# A helical minibinder at the surface of ribonuclease VapC

The starting design is a 66-residue minibinder with three helices. It rests its second helix against ribonuclease VapC from Sphingomonas, with its first helix alongside.

Target: MIYCDASLIVALLVEETRSGVAAAWIERQRQNDLVISRWVTTEVASAFAMKHRMGVLSRDRHDLAAEAWRRTALGMAIVEVEAADFDRAGTLVDAGPRGLRASDALHVAIAQRRGFALATLDKGMIEGARAVDVMVAAIGDT

Starting design: MSRSSESVKKLFELRDNLLEEFPDSPDYMKIVFKATRLIWRLIDNGDESAIEELKKLVKKLREKRR

Structure prediction before any mutation:
Amino acid sequence: MIYCDASLIVALLVEETRSGVAAAWIERQRQNDLVISRWVTTEVASAFAMKHRMGVLSRDRHDLAAEAWRRTALGMAIVEVEAADFDRAGTLVDAGPRGLRASDALHVAIAQRRGFALATLDKGMIEGARAVDVMVAAIGDT
Amino acid sequence: MSRSSESVKKLFELRDNLLEEFPDSPDYMKIVFKATRLIWRLIDNGDESAIEELKKLVKKLREKRR
């Protein structure tokens, strides 16, 4: 199982610098190998809303991305976030060698608890995951 | 009013029909992402080849079902 964070999902649904590498990576995956948490759905919605407010996305592009995400999320496996994930994330940000952000640490904690590989485009999350021996998917030959 | 506007409507209709035809595809997520990127190309760049690419995807998926 591979845990997908919001940065990957946003790159798949909204044109940005890393959309090409995200698209190439997802083409190589089986849908049944991919998992998200419910928090990822909130983060994706937040990212779309922010990009629209900043003028990066037109209304049409925002609506297209949001509809595509809704259709995709219905078919994805969901891992439940547990109270222990928040406690572990707090430990990771406190002891972390690379200034791991709170949201990044939560994803790493979930992946660590479930033994999932982590699929993300966020460099801080990649470094934080590797520091605690969470496998990181090789996206875009980073 | 324009050809571009009618082309966009047609591409959305093709996408919706495609997704309704293959709701349980093991590739459903990839189909959604690819259709979304094709619609982007049409809206942003006027790239009407996106319509033919989506039609080819539909044809390929129908052949694969056999």
């Amino acid at each position: 199982m591979i845990y997908c964070d919001a940065s990957l999902i946003v790159a798949l649904l909204v044109e940005e610098t890393r959309s090409g590498v995200a698209a190439a990576w997802i083409e190589r995956q089986r849908q049944n190998d991919l998992v998200i948490s419910r928090w990822v759905t909130t983060e994706v919605a937040s990212a779309f809303a922010m990009k629209h407010r900043m003028g990066v996305l037109s209304r049409d592009r925002h609506d297209l991305a949001a509809e595509a995400w809704r259709r995709t999320a219905l078919g994805m496996a969901i891992v439940e976030v547990e109270a222990a994930d928040f406690d572990r994330a707090g430990t990771l940000v406190d002891a972390g060698p690379r200034g791991l952000r709170a949201s990044d640490a939560l994803h790493v904690a979930i992946a660590q608890r479930r033994g999932f590989a982590l699929a993300t485009l966020d460099k801080g999350m990649i470094e934080g995951a590797r520091a605690v021996d969470v496998m990181v998917a090789a996206i875009g030959d980073t | 009013m324009s050809r571009s506007s009618e082309s966009v409507k047609k591409l959305f209709e093709l996408r919706d029909n495609l997704l309704e035809e293959f709701p349980d595809s093991p590739d459903y997520m990839k189909i959604v992402f690819k259709a979304t990127r094709l619609i982007w190309r049409l809206i942003d760049n006027g790239d009407e080849s996106a319509i033919e690419e989506l039609k080819k995807l539909v044809k390929k998926l129908r052949e694969k079902r056999r």

On helix 2, binder M29, F33 and W40 lie across a largely nonpolar patch that includes target L12, L13, V14, I26 and L64. Binder V32 and T36 meet target A68. Three salt bridges surround this patch: binder D16 to target R71, binder R37 to target E15, and binder D44 to target R61.

Every structure and binding outcome here is computed by a model, and none is measured. Each variant changes the binder and is compared with the parent sequence, the best design up to that point.

## The start of helix 2 and its neighbours

What does M29->I do?

Result: Predicted binding is about the same. Methionine packs against target I26, Q31, L34 and T72. The shorter isoleucine gives up I26 and L34 and picks up G75, while binder V32 reaches target R71. The backbone hydrogen bond to target Q31 survives, which may help explain the tolerance. The starting design remains the parent sequence.

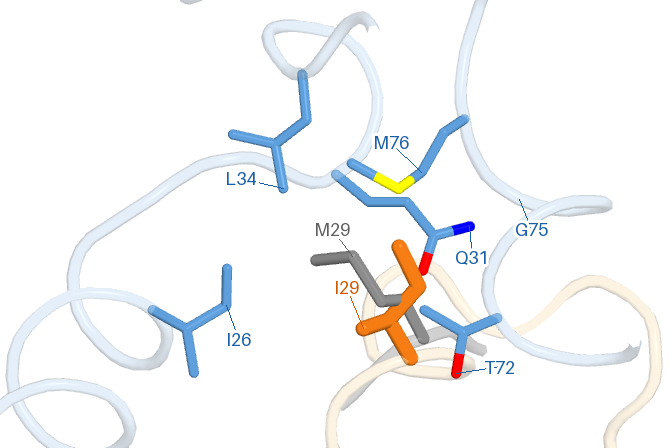
M29->I near target I26, Q31, L34 and T72, with the old side chain gray, the new one orange and target residues blue. Only one of the repeated predictions is pictured each time, with dashes for its possible hydrogen bonds; only those that persist from model to model count as bonds in the text.

What happens with R15->Q/M29->I?

Result: Predicted affinity is lower. I29 sits as before. Glutamine removes a positive charge near target R71 but only grazes that residue, and binder T36 loses contact with target L64. Since M29->I alone is neutral, the loss probably comes from R15->Q or the combination, despite the apparent relief of repulsion.

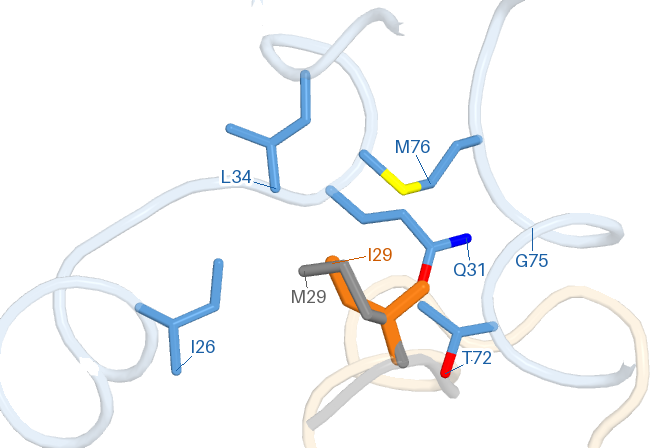
M29->I beside target I26, Q31, L34 and T72.

How does P26->T/I39->L fare?

Result: The pair is expected to hurt. Binder position 26, in the loop before helix 2, just brushes target Q31 with either residue, and position 39 packs against target L64 either way. The contacts do not explain the loss.

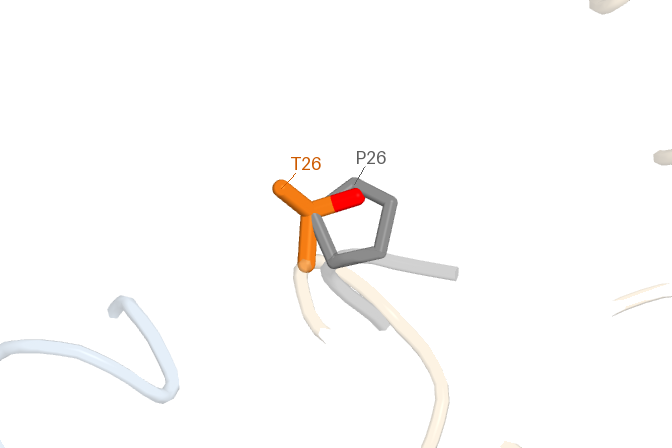
P26->T, with no target residue close enough to draw.

## The face of helix 2 and the flanking helices

What does F33->S do?

Result: Predicted binding is far weaker, and the model cannot place the binder reliably. Phenylalanine fits among target L12, L13, I26 and T72. A small, polar serine would probably leave this hydrophobic pocket unfilled.

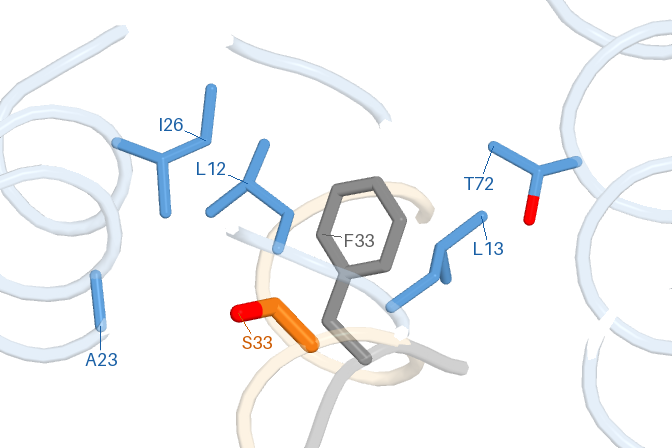
F33->S among target L12, L13, I26 and T72.

What follows from V58->A/K64->E?

Result: Predicted affinity hardly moves. Both positions lie on binder helix 3 and have no lasting target contact before or after, which may be why even a charge reversal goes unnoticed.

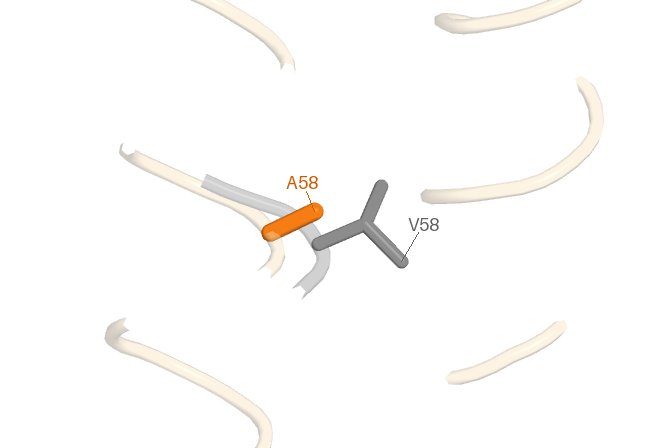
V58->A, with no target residue within drawing range.

How does V32->L affect binding?

Result: It is expected to hurt. Valine packs against target A68, and leucine also reaches target R71. Binder R37 gains hydrogen bonds to target S19 and the E15 backbone. These extra contacts bring no benefit, perhaps because the larger side chain fits poorly where the helices come close.

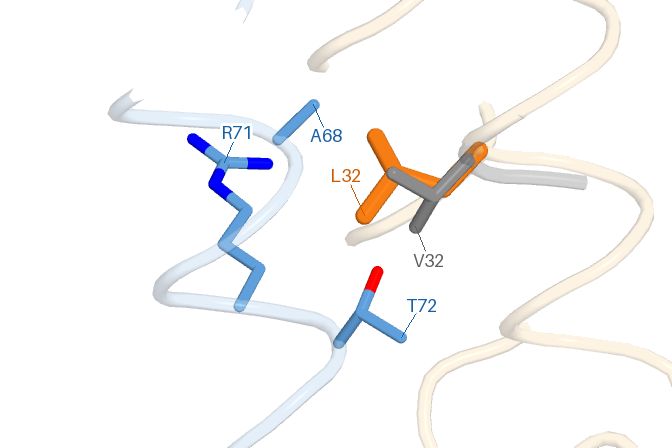
V32->L facing target A68, R71 and T72.

What about K30->H/W40->P?

Result: Predicted affinity is much lower, with no dependable placement of the binder. In the parent sequence, K30 hydrogen bonds to the backbone of target E27 and Q29, while W40 covers target L13, V14, R61 and L64. Histidine has less reach than lysine, and proline both removes a broad ring and tends to break helices. Either change could contribute.

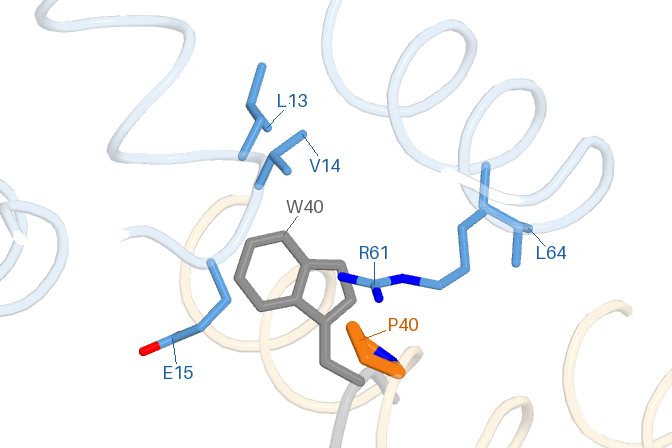
W40->P beside target L13, V14, R61 and L64.

What does R15->E/D44->G do?

Result: Predicted binding is weaker, and the arrangement of the complex becomes uncertain. Glutamate could in principle attract target R71. Glycine, however, cannot keep the D44 salt bridge to target R61 and may loosen helix 2. The two effects cannot be separated.

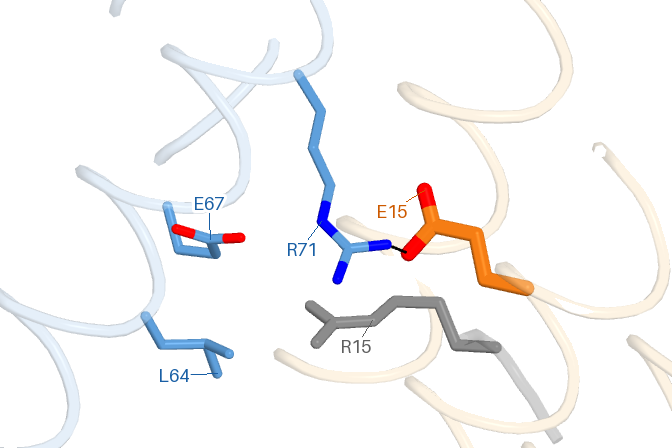
R15->E near target L64, E67 and R71.

How does L18->I fare?

Result: It is expected to make little difference. Neither side chain at this helix 1 position stays in touch with the target, and both are hydrophobic. Binder R37 gains a contact with target A23, to no evident advantage.

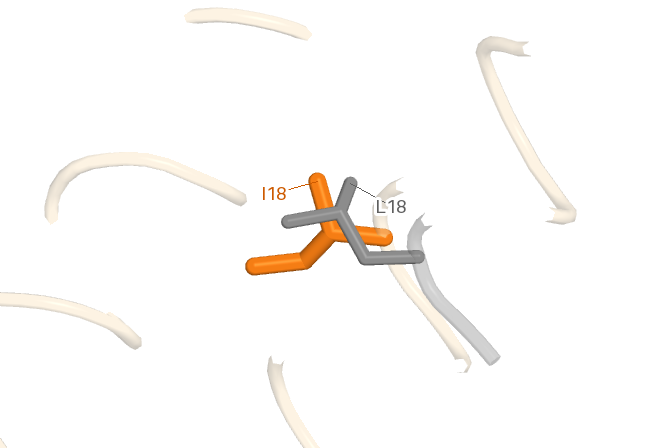
L18->I, with no target residue near enough to show.

What happens with L19->I/V32->I?

Result: The changes are expected to hurt. Binder position 19 still packs against target R71, and I32 touches R71 as well as target A68. As with leucine, extra bulk at 32 may be unwelcome, although the different branching at 19 could also matter.

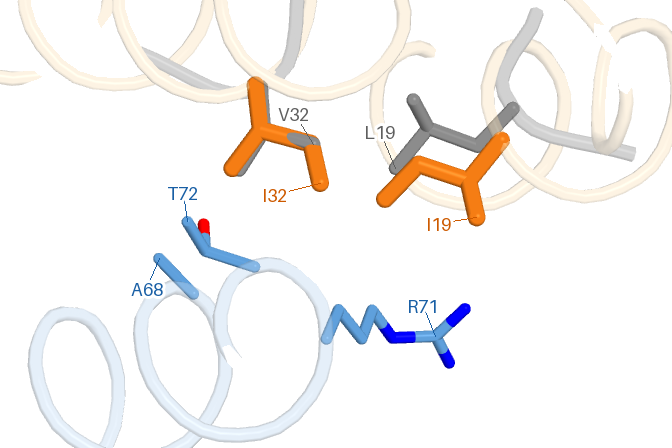
L19->I/V32->I around target A68, R71 and T72.

## The hydrophobic patch and its charged rim

What does F33->W do?

Result: Predicted affinity is essentially unchanged. Tryptophan keeps the contacts with target L12, L13, I26 and T72, reaches target I9 and hydrogen bonds to T72. The pocket seems to accept a larger ring without rewarding it.

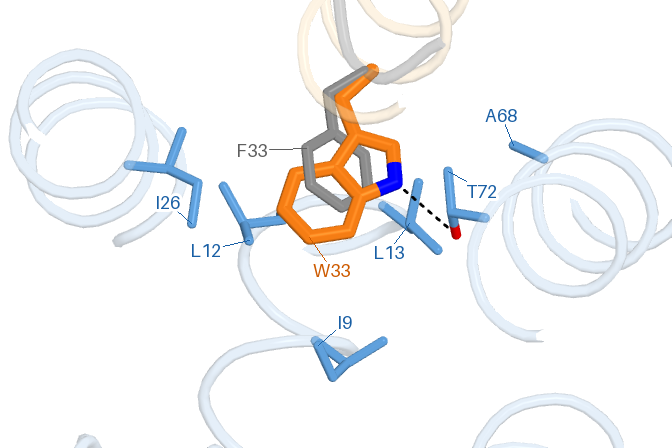
F33->W among target I9, L12, L13, I26 and T72.

And M29->K/F33->I?

Result: Predicted binding weakens. K29 keeps the backbone hydrogen bond to target Q31 but trades target I26 and L34 for M76. I33 touches only target L12, losing L13, I26 and T72. A poorly filled pocket is a plausible cause, as is a charge on a largely nonpolar surface.

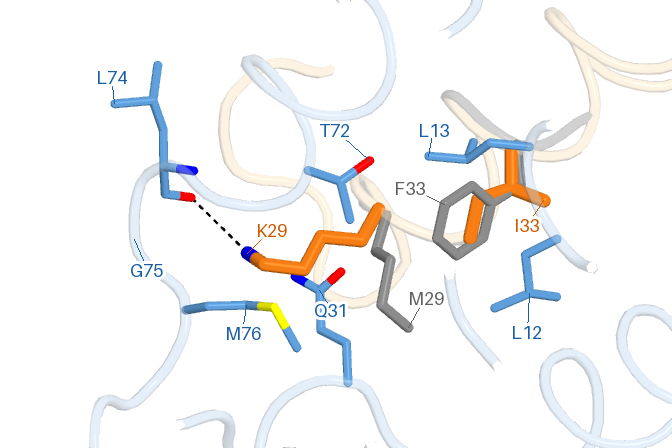
M29->K/F33->I near target L12, L13, Q31, T72 and M76.

How does L19->V/D44->S fare?

Result: The pair is expected to hurt badly, and no trustworthy binding position emerges. Valine shortens a side chain that packs against target R71, and serine removes the charge that pairs with target R61. Weakening two separate supports may be too much together.

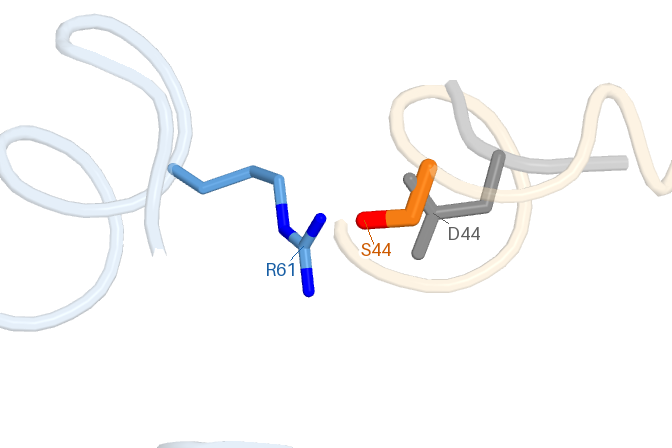
D44->S opposite target R61.

What follows from F33->L?

Result: Predicted binding holds about level. Leucine keeps target L12, L13 and I26 but loses T72. Around target R71, binder R15 and the D16 salt bridge drop away, while binder Y28 gains a hydrogen bond and V32 a packing contact. The pocket apparently needs hydrophobic bulk, which need not be aromatic.

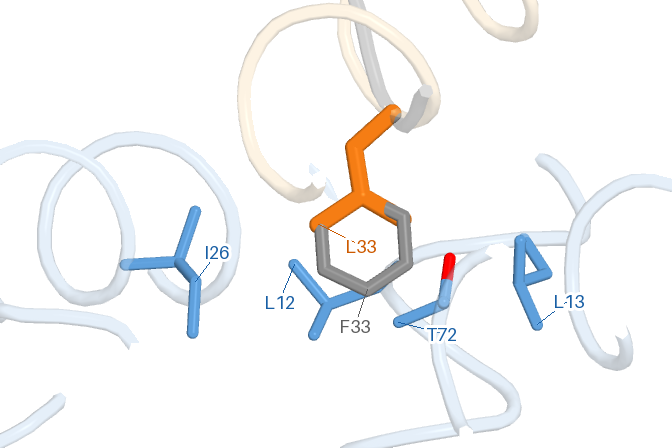
F33->L among target L12, L13, I26 and T72.

What does V32->F/D44->R do?

Result: Predicted affinity falls sharply, and the model settles on no reliable complex. Phenylalanine brings a large ring to the spot where valine meets target A68. Arginine replaces an acid paired with target R61 with a like charge. Crowding and repulsion are both plausible.

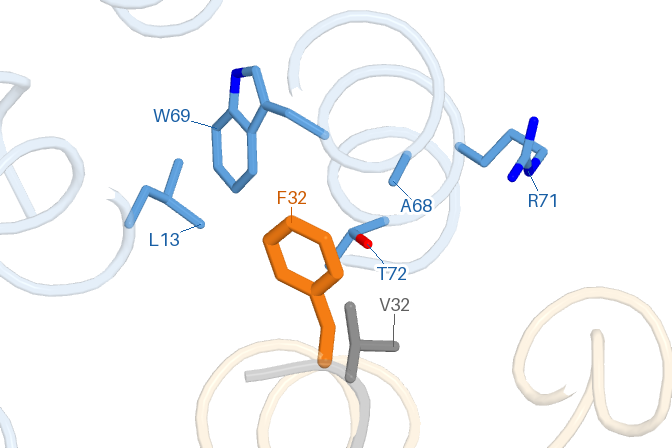
V32->F near target L13, A68, W69, R71 and T72.

What happens with R37->E?

Result: It is expected to hurt, and the binder's position is left in doubt. Arginine forms a salt bridge with target E15. Glutamate would set one acid against another, so repulsion is a likely explanation.

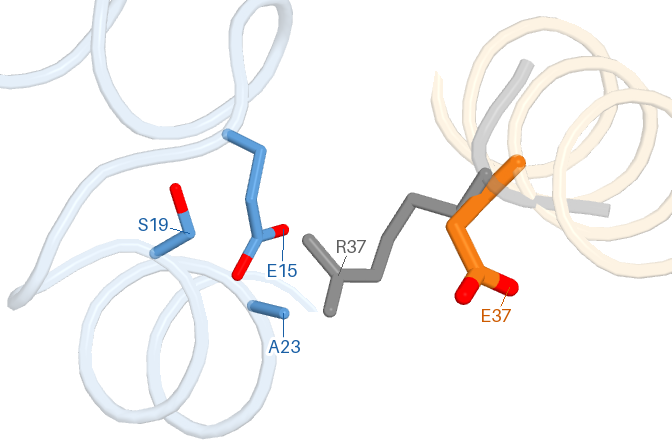
R37->E, laid onto the parent's pose, near target E15, S19 and A23.

How does M29->V/W40->D affect binding?

Result: Predicted binding is weaker. V29 makes the same contacts as the tolerated isoleucine. D40 forms a salt bridge with target R61 and a hydrogen bond to the target E15 backbone, but gives up tryptophan's packing on target L13, V14 and L64. The polar gains probably fail to replace that cover, though valine may share the cost.

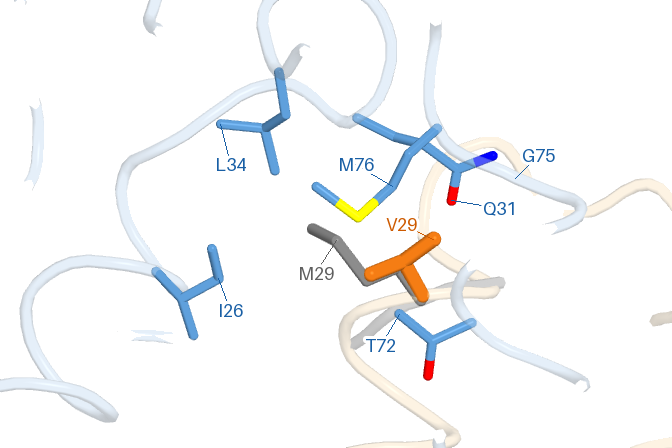
M29->V beside target Q31, T72 and G75.

What does R37->H do?

Result: Predicted binding is much stronger. Histidine gives up the salt bridge to target E15 and hydrogen bonds to the backbone of target L12. Binder V32 now also packs against target R71 and T72, and binder W40 reaches target E16. A compact, mostly neutral hydrogen bond donor may let helix 2 seat better than either charged residue does. This variant becomes the parent sequence.

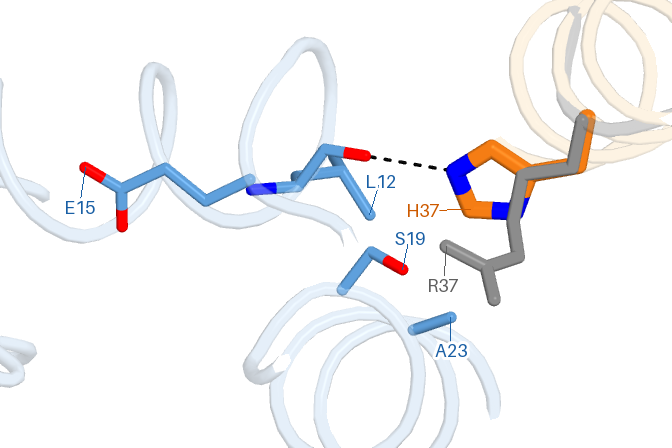
R37->H near target L12, E15, S19 and A23.

What happens with K34->R/I43->M?

Result: Predicted affinity is higher than with R37->H alone. K34 has no lasting target contact, whereas R34 forms a salt bridge with target E27. I43 only skims target R61 and L64, whereas the longer M43 packs against target D60. Both seem to extend the interface, but neither is tested alone. Both changes are kept.

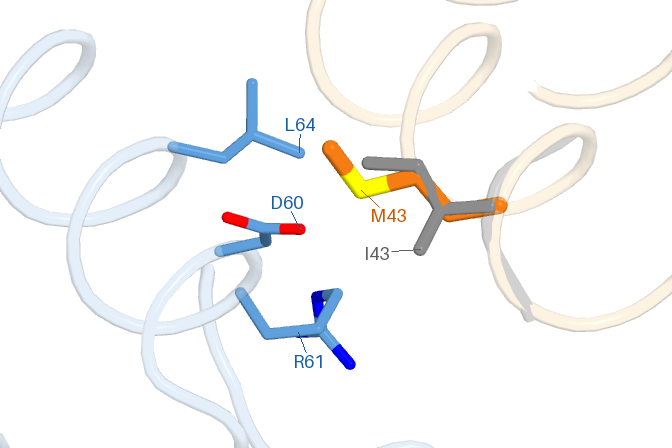
I43->M near target D60, R61 and L64.

## The whole interface

The best design is K34->R/R37->H/I43->M. Its predicted binding is far stronger than that of the starting design, and its interface is modelled with confidence.

Final design: MSRSSESVKKLFELRDNLLEEFPDSPDYMKIVFRATHLIWRLMDNGDESAIEELKKLVKKLREKRR

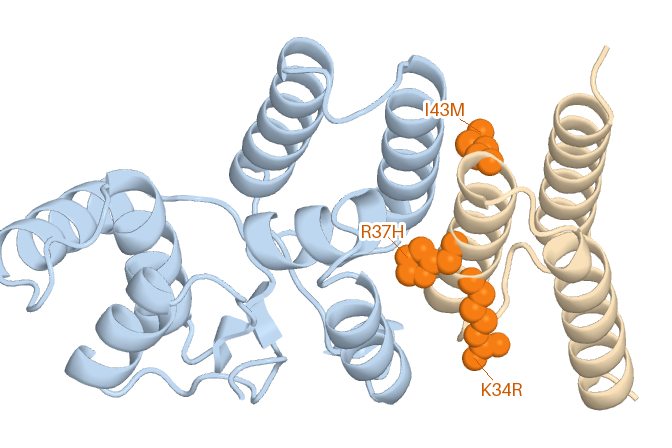
The final complex, with the target pale blue, the binder pale orange and the changed side chains as orange spheres.

The predictions favor a helix with a hydrophobic face. Binder position 33 needs a sizeable nonpolar side chain against target L12, L13 and I26, and phenylalanine, tryptophan and leucine all serve. Position 32 does best with the small valine opposite target A68. Position 29 accepts methionine or isoleucine. Tryptophan at 40, over target L13 and V14, seems worth keeping, although it is only ever replaced alongside another change.

At the rim, the clearest predicted gain comes from histidine at binder position 37, bonded to the target L12 backbone. Arginine at 34 and methionine at 43 are favored as a pair. Paired changes also suggest keeping aspartate at 44 opposite target R61, and R15 and L19 beside target R71.

The predictions argue against a small polar residue at 33, extra bulk at 32 and an acid at 37, and probably against proline or aspartate at 40. Added contacts alone do not ensure stronger predicted binding on this surface.